Interviewer: What chemical problem does this site pose for a binder?

Designer: It mixes oily and charged surfaces. The target, a toxin-antitoxin system antitoxin component family protein from Sphingomonadales, presents a hydrophobic patch bordered by acidic and basic side chains. A binder has to cover the patch while accommodating those charges. All structures and outcomes discussed here are computed predictions, so real binding may differ.

Interviewer: The target sequence is: MSVERIQELLGGEGLTGPLHNERDIVRLVRRGLPTQAVDHFLSTSGISFNALEPKVLSLRTFKRRKKLEQLLEQDESDRMLRVVGIVAAAEETFGSAEKAQEWLNRCSRALDGETPIAMADTDRGARAVEALLGRIGHGIAA

The starting design, a two-helix minibinder of 64 residues, is: SILEEIARILRRIIRALERKINEAEARARRKGHATERERREHSRLERLFWEAIELDLEVDAAQQ

Computed backbone of the complex, before any changes:
Amino acid sequence: MSVERIQELLGGEGLTGPLHNERDIVRLVRRGLPTQAVDHFLSTSGISFNALEPKVLSLRTFKRRKKLEQLLEQDESDRMLRVVGIVAAAEETFGSAEKAQEWLNRCSRALDGETPIAMADTDRGARAVEALLGRIGHGIAA
Amino acid sequence: SILEEIARILRRIIRALERKINEAEARARRKGHATERERREHSRLERLFWEAIELDLEVDAAQQ
Repeated sequence: MSVERIQELLGGEGLTGPLHNERDIVRLVRRGLPTQAVDHFLSTSGISFNALEPKVLSLRTFKRRKKLEQLLEQDESDRMLRVVGIVAAAEETFGSAEKAQEWLNRCSRALDGETPIAMADTDRGARAVEALLGRIGHGIAA
Repeated sequence: SILEEIARILRRIIRALERKINEAEARARRKGHATERERREHSRLERLFWEAIELDLEVDAAQQ
């Protein structure tokens, strides 16, 4: 998983601070994501807010935080980073943001008909998606 | 095994479809547009690509 790509998806160093390793991501999550980073992620990744709602982030809460210029809470930021991490991993696997976006929004029989992005509503679901990406990456690279 | 051979064939198909998709996208970028026929063929190639990915995952699961 590319920490650099995660930073880019979240709007760059100006919004996240410098990210060099997983410890920096932990610090970011504890500090809280700015709503602008979430906006940048959605616009860049093509993920709709509906895919995040309600279990990753509710629209009502997000709008309130944006209006009040508040950072996301730690738990909200952690769930958002789970999704951002999956997007980054998919882009790495397929070598294309466009293919990654398409796969993430496509129902998969390997996920019992769920989309990969819907599986990101839990940590276990996100790990299952990452495992699928690993299998796909090995197949394509060979 | 039969499953290993099927997996090898699927991966060759996946790579070939990816090349064709990339070529179609590159052509459209050079021209600045795609005709309706080109868009339909691109969509067909993408559907085949994603179905092949799904089949590869199923074959992989069967080998576990």

Residues numbered up to 64 here are the binder's, and those from 94 upward are the target's. Each mutant is compared with the baseline, the best design so far. What does R11->Y/L55->G do?

Designer: It is a poorer predicted binder, with no reliable placement on the target. In the baseline, R11 on the first helix rests against target G139, while L55 on the second only grazes R109. Glycine may weaken the helix, or tyrosine may fit badly, but the two effects cannot be separated.

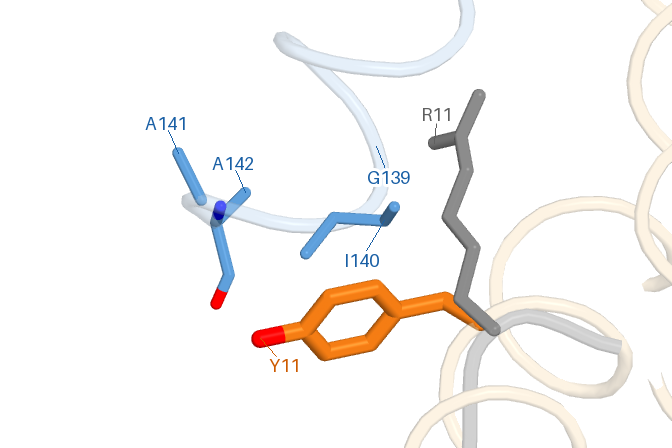
R11->Y near target G139, I140, A141 and A142, with the old side chain gray, the new one orange and target residues blue. Dashes in these pictures mark polar contacts in a single prediction; the discussion ignores those that don't recur across predictions.

Interviewer: How about W50->Y/Q64->E?

Designer: That pair is predicted to be tolerated, without a gain, so the baseline stays. W50 on the second helix lies against target F94, K99, E102, W103 and R106 and hydrogen-bonds to E102. Tyrosine keeps most of that packing and bonds to the K99 backbone instead, suggesting that another aromatic ring can serve. At the binder's tail, E64 gains a salt bridge to R135, while D60 stops packing against that arginine.

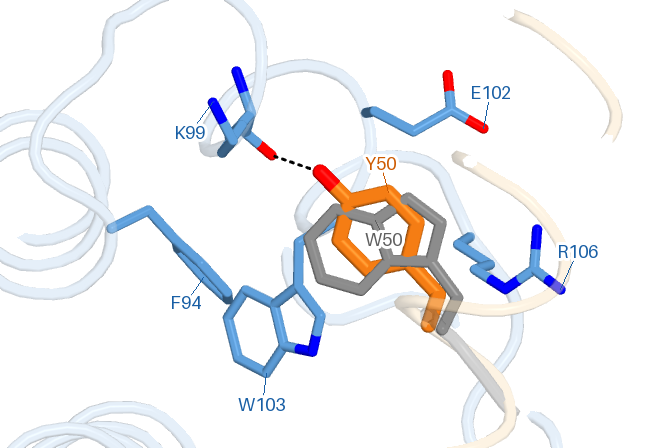
W50->Y among target F94, K99, E102, W103 and R106.

Interviewer: And E51->P/E54->Y, both in the second helix?

Designer: This mutant scores far below the baseline. E51 normally forms a salt bridge with target R109, and E54 hydrogen-bonds to S108 and the R109 backbone. The mutant has no dependable bound structure. Proline could distort the helix, and tyrosine could be too bulky for that target loop.

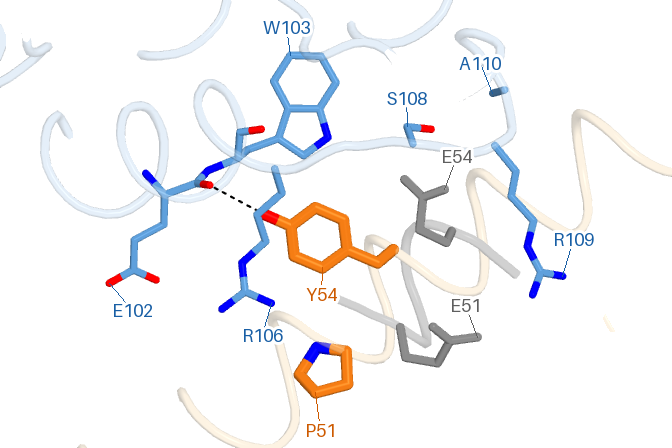
E51->P/E54->Y beside target R106, S108, R109 and A110.

Interviewer: What happens with R15->S/E58->Q?

Designer: It is predicted to be severely damaging, and the docking becomes uncertain. In the baseline, R15 on the first helix hydrogen-bonds to the backbone of target A142, and E58 on the second pairs with R109. Serine has much less reach and glutamine has no charge, so either loss could matter.

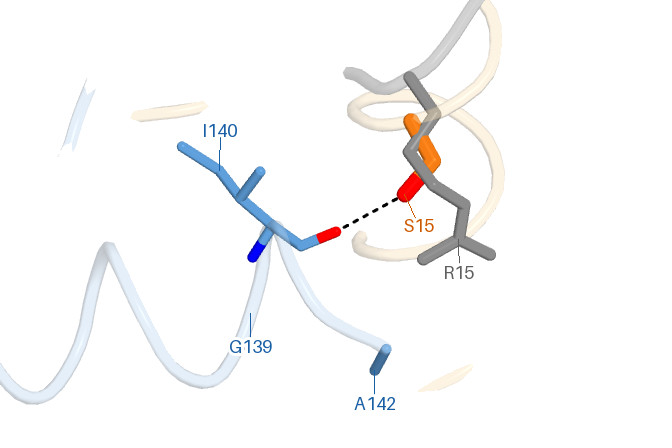
R15->S near target G139, I140 and A142.

Interviewer: What about E54->Q alone?

Designer: It is a far poorer predicted binder, with no convincing bound position. Glutamine is about the size of glutamate but replaces a charged oxygen with a hydrogen-bond donor. I infer that the loop at target S108 and R109 favors a carboxylate, which accepts hydrogen bonds and complements the nearby positive charge.

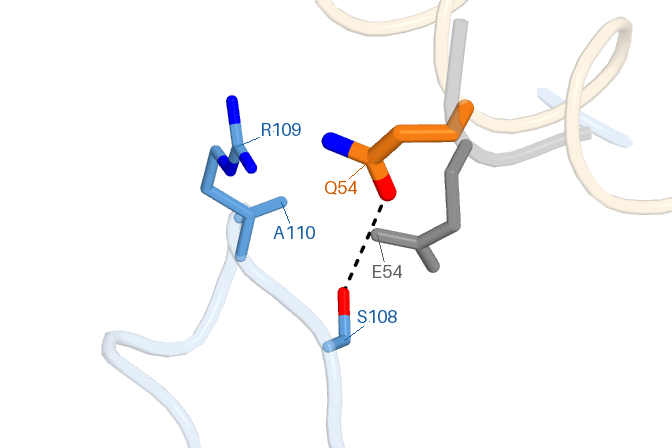
E54->Q beside target S108, R109 and A110.

Interviewer: How does E46->D/E51->D compare?

Designer: It scores below the baseline. Both mutations shorten an acid on the second helix. E46 sits near the like charges of target E98 and E102, and D46 remains close to E102. D51 loses the R109 salt bridge and only brushes R106. Keeping the charge may be insufficient when the reach changes.

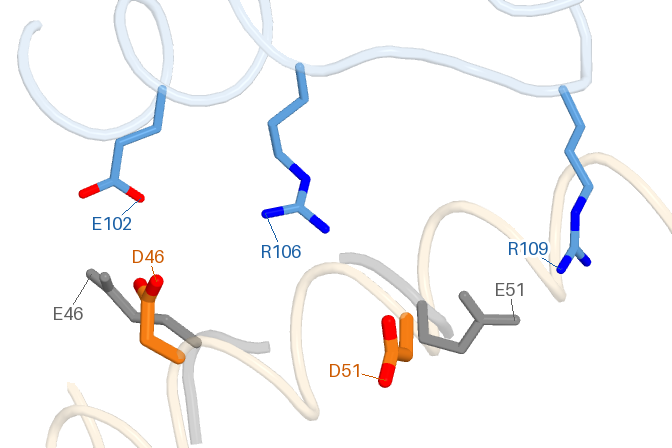
E46->D/E51->D with target E102, R106 and R109.

Interviewer: What is predicted for E25->K/F49->R?

Designer: The pair is strongly damaging in the prediction, leaving no trustworthy complex. E25 on the first helix lies near target E98, so lysine might relieve repulsion. However, F49 on the second helix packs against F94, and arginine would bring a charge to that oily surface. That is a plausible cause, though neither mutation is isolated.

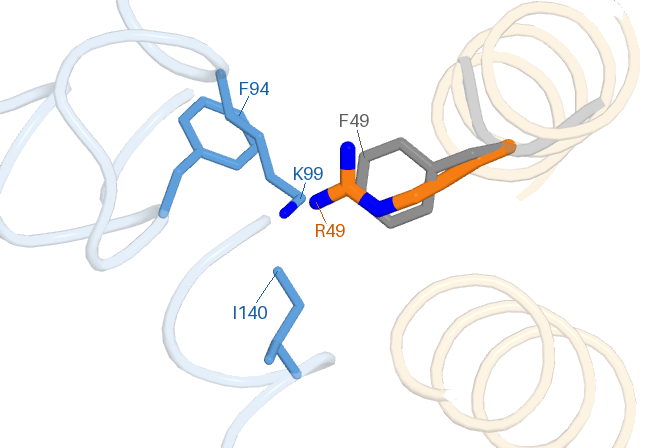
F49->R, laid onto the baseline's pose, near target F94, K99 and I140.

Interviewer: And R11->V/I53->V?

Designer: That mutant scores far below the baseline and cannot be placed with confidence. R11 ordinarily meets target G139, and I53 on the second helix meets I136. Valine is shorter than either and a modest helix former, so lost packing or a less stable helix could be responsible.

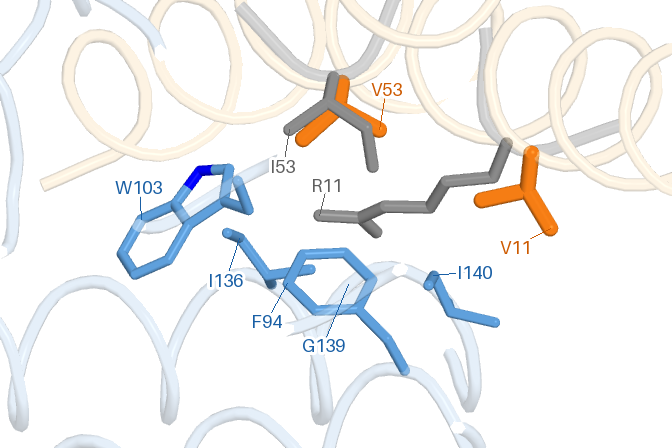
R11->V/I53->V with target F94, W103, I136, G139 and I140.

Interviewer: Where does R15->L/E54->Y land?

Designer: Far below the baseline, again without a settled binding arrangement. Leucine cannot make the side-chain hydrogen bond from R15 to target A142, and tyrosine removes the carboxylate facing S108 and R109. This agrees with E54->Q, although the leucine may contribute too.

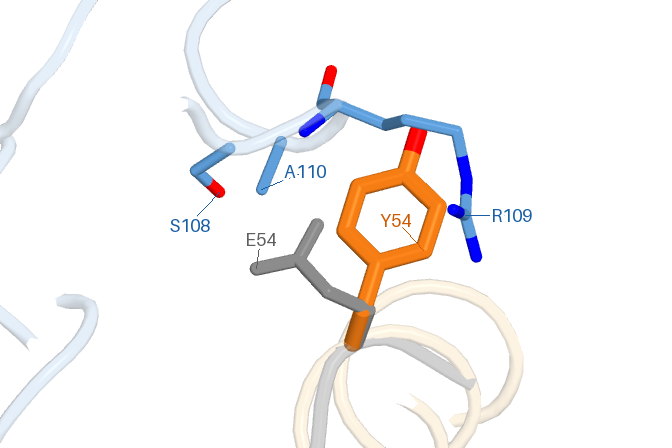
E54->Y, laid onto the baseline's pose, beside target S108, R109 and A110.

Interviewer: What does E18->Y/K31->Q do?

Designer: It is a far better predicted binder and becomes the baseline. Both positions are on the first helix. E18 only skims target F94, K99 and I140, whereas Y18 packs against them and hydrogen-bonds to the F94 backbone. Position 31 makes no lasting contact either way, so the ring covering hydrophobic surface is the likelier explanation, though the mutations come together.

Elsewhere, R15 gains packing against I140 and A142, and E25 pairs with K99. The close like-charge approaches of E25 to E98 and E46 to E102 disappear, as does the hydrogen bond from W50 to E102.

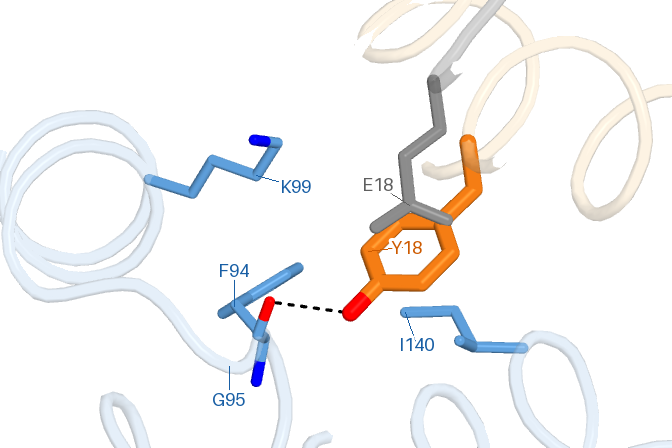
E18->Y near target F94, G95, K99 and I140.

Interviewer: From that baseline, what about Y18->Q/F49->M?

Designer: It is predicted to be very damaging. Q18 gives up the ring's contacts and scarcely reaches target K99, while M49 loses hold of F94. R15 gains a hydrogen bond to the G139 backbone, and E46 pairs with K99 but also approaches E102 again. These polar gains apparently cannot replace the aromatic packing around F94.

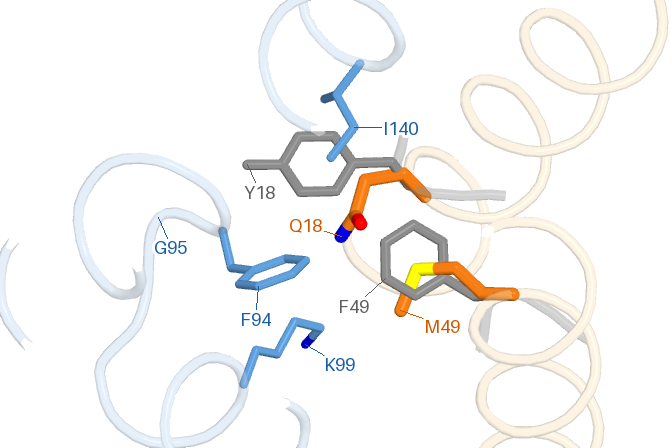
Y18->Q/F49->M with target F94, G95, K99 and I140.

Interviewer: How does K20->R fare?

Designer: It scores about level with the baseline and is not kept. Neither side chain at this first-helix position steadily engages the target, and the charge is unchanged, which probably explains the indifference.

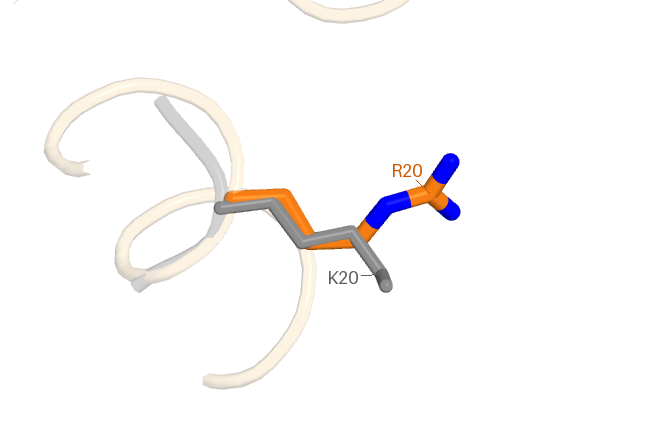
K20->R, with no target residue close enough to be drawn.

Interviewer: And E46->K?

Designer: This mutation is predicted to be advantageous, and it joins the baseline. E46 has no steady partner in the preceding design, but K46 forms salt bridges with target E98 and E102 and packs against E102. The hydrogen bond from W50 to E102 also returns. A long, positive side chain seems to suit this acidic stretch of target helix.

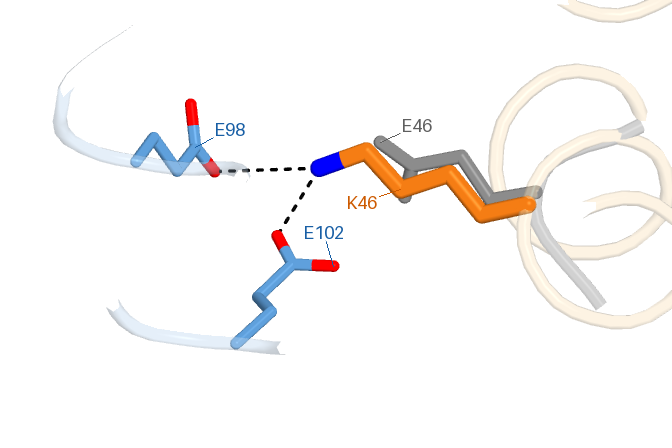
E46->K beside target E98 and E102.

Interviewer: What happens with W50->T?

Designer: The mutant is a much poorer predicted binder. Of the tryptophan's broad footprint across target F94, K99, E102, W103 and R106, threonine retains only R106. K46 also loses its bridge to E98, although E54 gains a hydrogen bond to W103. Alongside the tolerated tyrosine mutant, this suggests that position 50 needs a large aromatic surface.

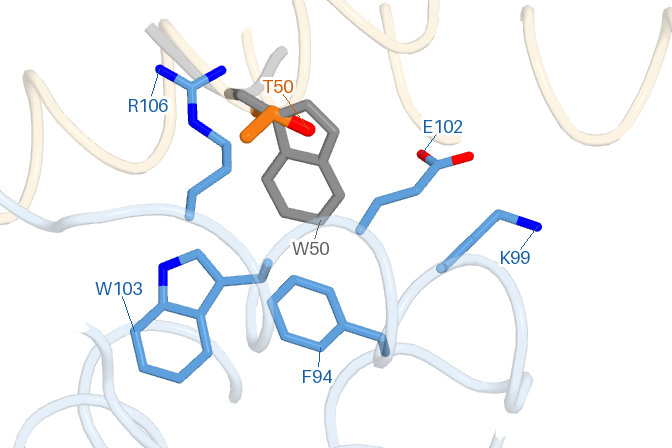
W50->T among target F94, K99, E102, W103 and R106.

Interviewer: What about A16->S/D56->Y?

Designer: The prediction is essentially unchanged, so neither mutation carries forward. Position 16 on the first helix stays out of contact. On the second, Y56 newly leans on target G139, and the L57 backbone hydrogen-bonds to R135, while E58 loses packing against R109. These changes may offset each other or simply matter little.

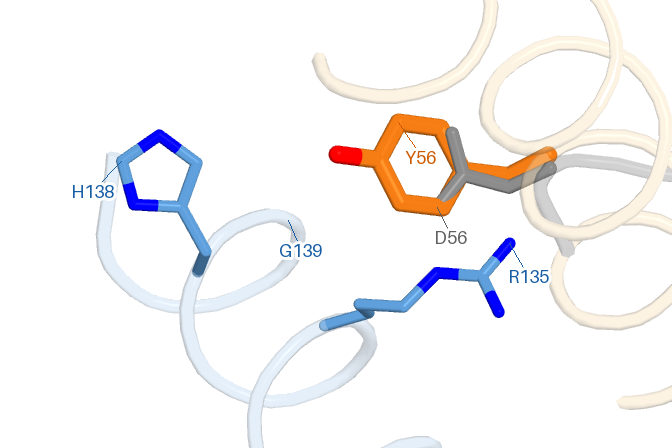
D56->Y near target R135, H138 and G139.

Interviewer: How does I53->F compare?

Designer: It scores far below the baseline. Isoleucine touches target I136, while phenylalanine also reaches F94, W103 and I140. E54 gains contacts with R109 and the A110 backbone, and K46 loses packing against E102. The contacts do not explain so large a drop. The ring might crowd the interface, but that is an inference.

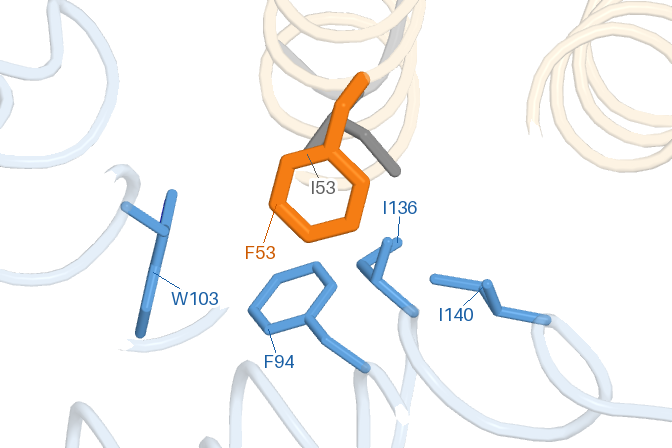
I53->F among target F94, W103, I136 and I140.

Interviewer: What is the effect of Y18->F?

Designer: It is predicted to be tolerated, with no advantage, so tyrosine stays. Phenylalanine lacks the hydroxyl that bonds to the target F94 backbone but preserves the packing against F94, K99 and I140. The ring therefore appears to matter more than the hydrogen bond.

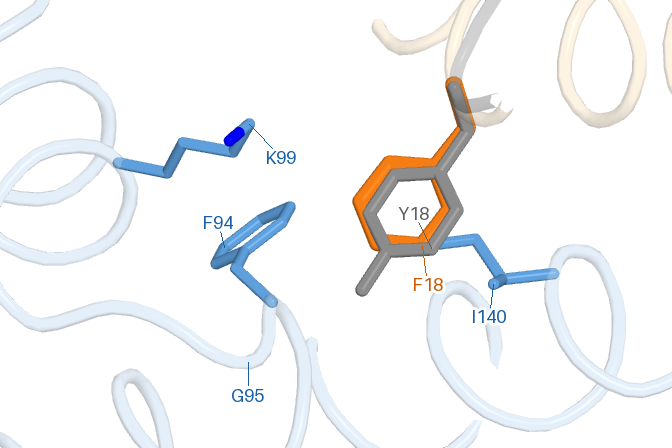
Y18->F near target F94, G95, K99 and I140.

Interviewer: And F49->L?

Designer: That is a poorer predicted binder. Leucine fails to maintain the phenylalanine's contact with target F94, and E58 loses packing against R109. Methionine also loses the F94 contact in the earlier pair, so hydrophobicity alone seems insufficient without the ring's reach and shape.

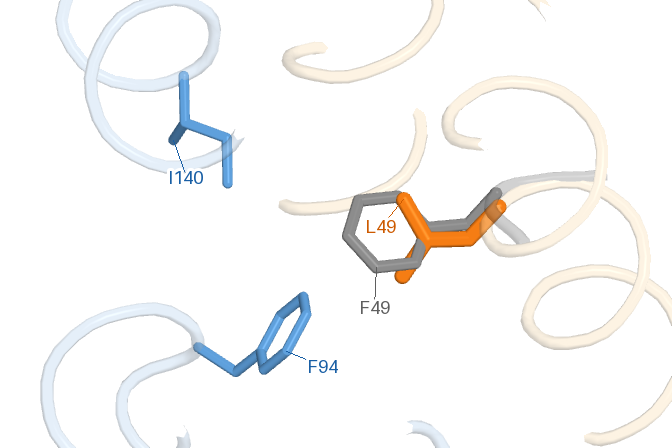
F49->L beside target F94 and I140.

Interviewer: Which design is best overall?

Designer: The one carrying E18->Y/K31->Q/E46->K. It is a far better predicted binder than the start, with a confidently modelled interface.

Its sequence is: SILEEIARILRRIIRALYRKINEAEARARRQGHATERERREHSRLKRLFWEAIELDLEVDAAQQ

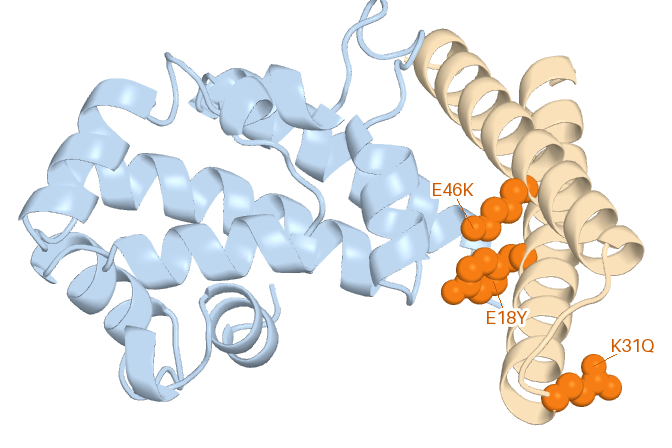
The whole final complex, with the target pale blue, the binder pale orange and the side chains changed by E18->Y/K31->Q/E46->K as orange spheres.

Interviewer: So what does this target want from a binder?

Designer: The predictions favor aromatic rings around target F94: tyrosine or phenylalanine at binder position 18, phenylalanine at 49, and tryptophan, or possibly tyrosine, at 50. Beside them, the aliphatic I53 and L57 cover target I136.

Around that core, they favor matched charges. Lysine at 46 meets target E98 and E102, and glutamate at 54 engages the loop at S108 and R109. E51 and E58 pair with R109, D60 pairs with R135, and R11 and R15 rest on the target's C-terminal end, although their individual contributions are unresolved.

The predictions argue against neutralizing E54, replacing W50 with a small residue, taking the ring from F49, or enlarging I53 to phenylalanine. Proline and glycine within the second helix also warrant caution, though that evidence comes from paired mutations. Extra contacts alone do not ensure better predicted binding, which appears to depend on each side chain's size, shape and charge suiting its place.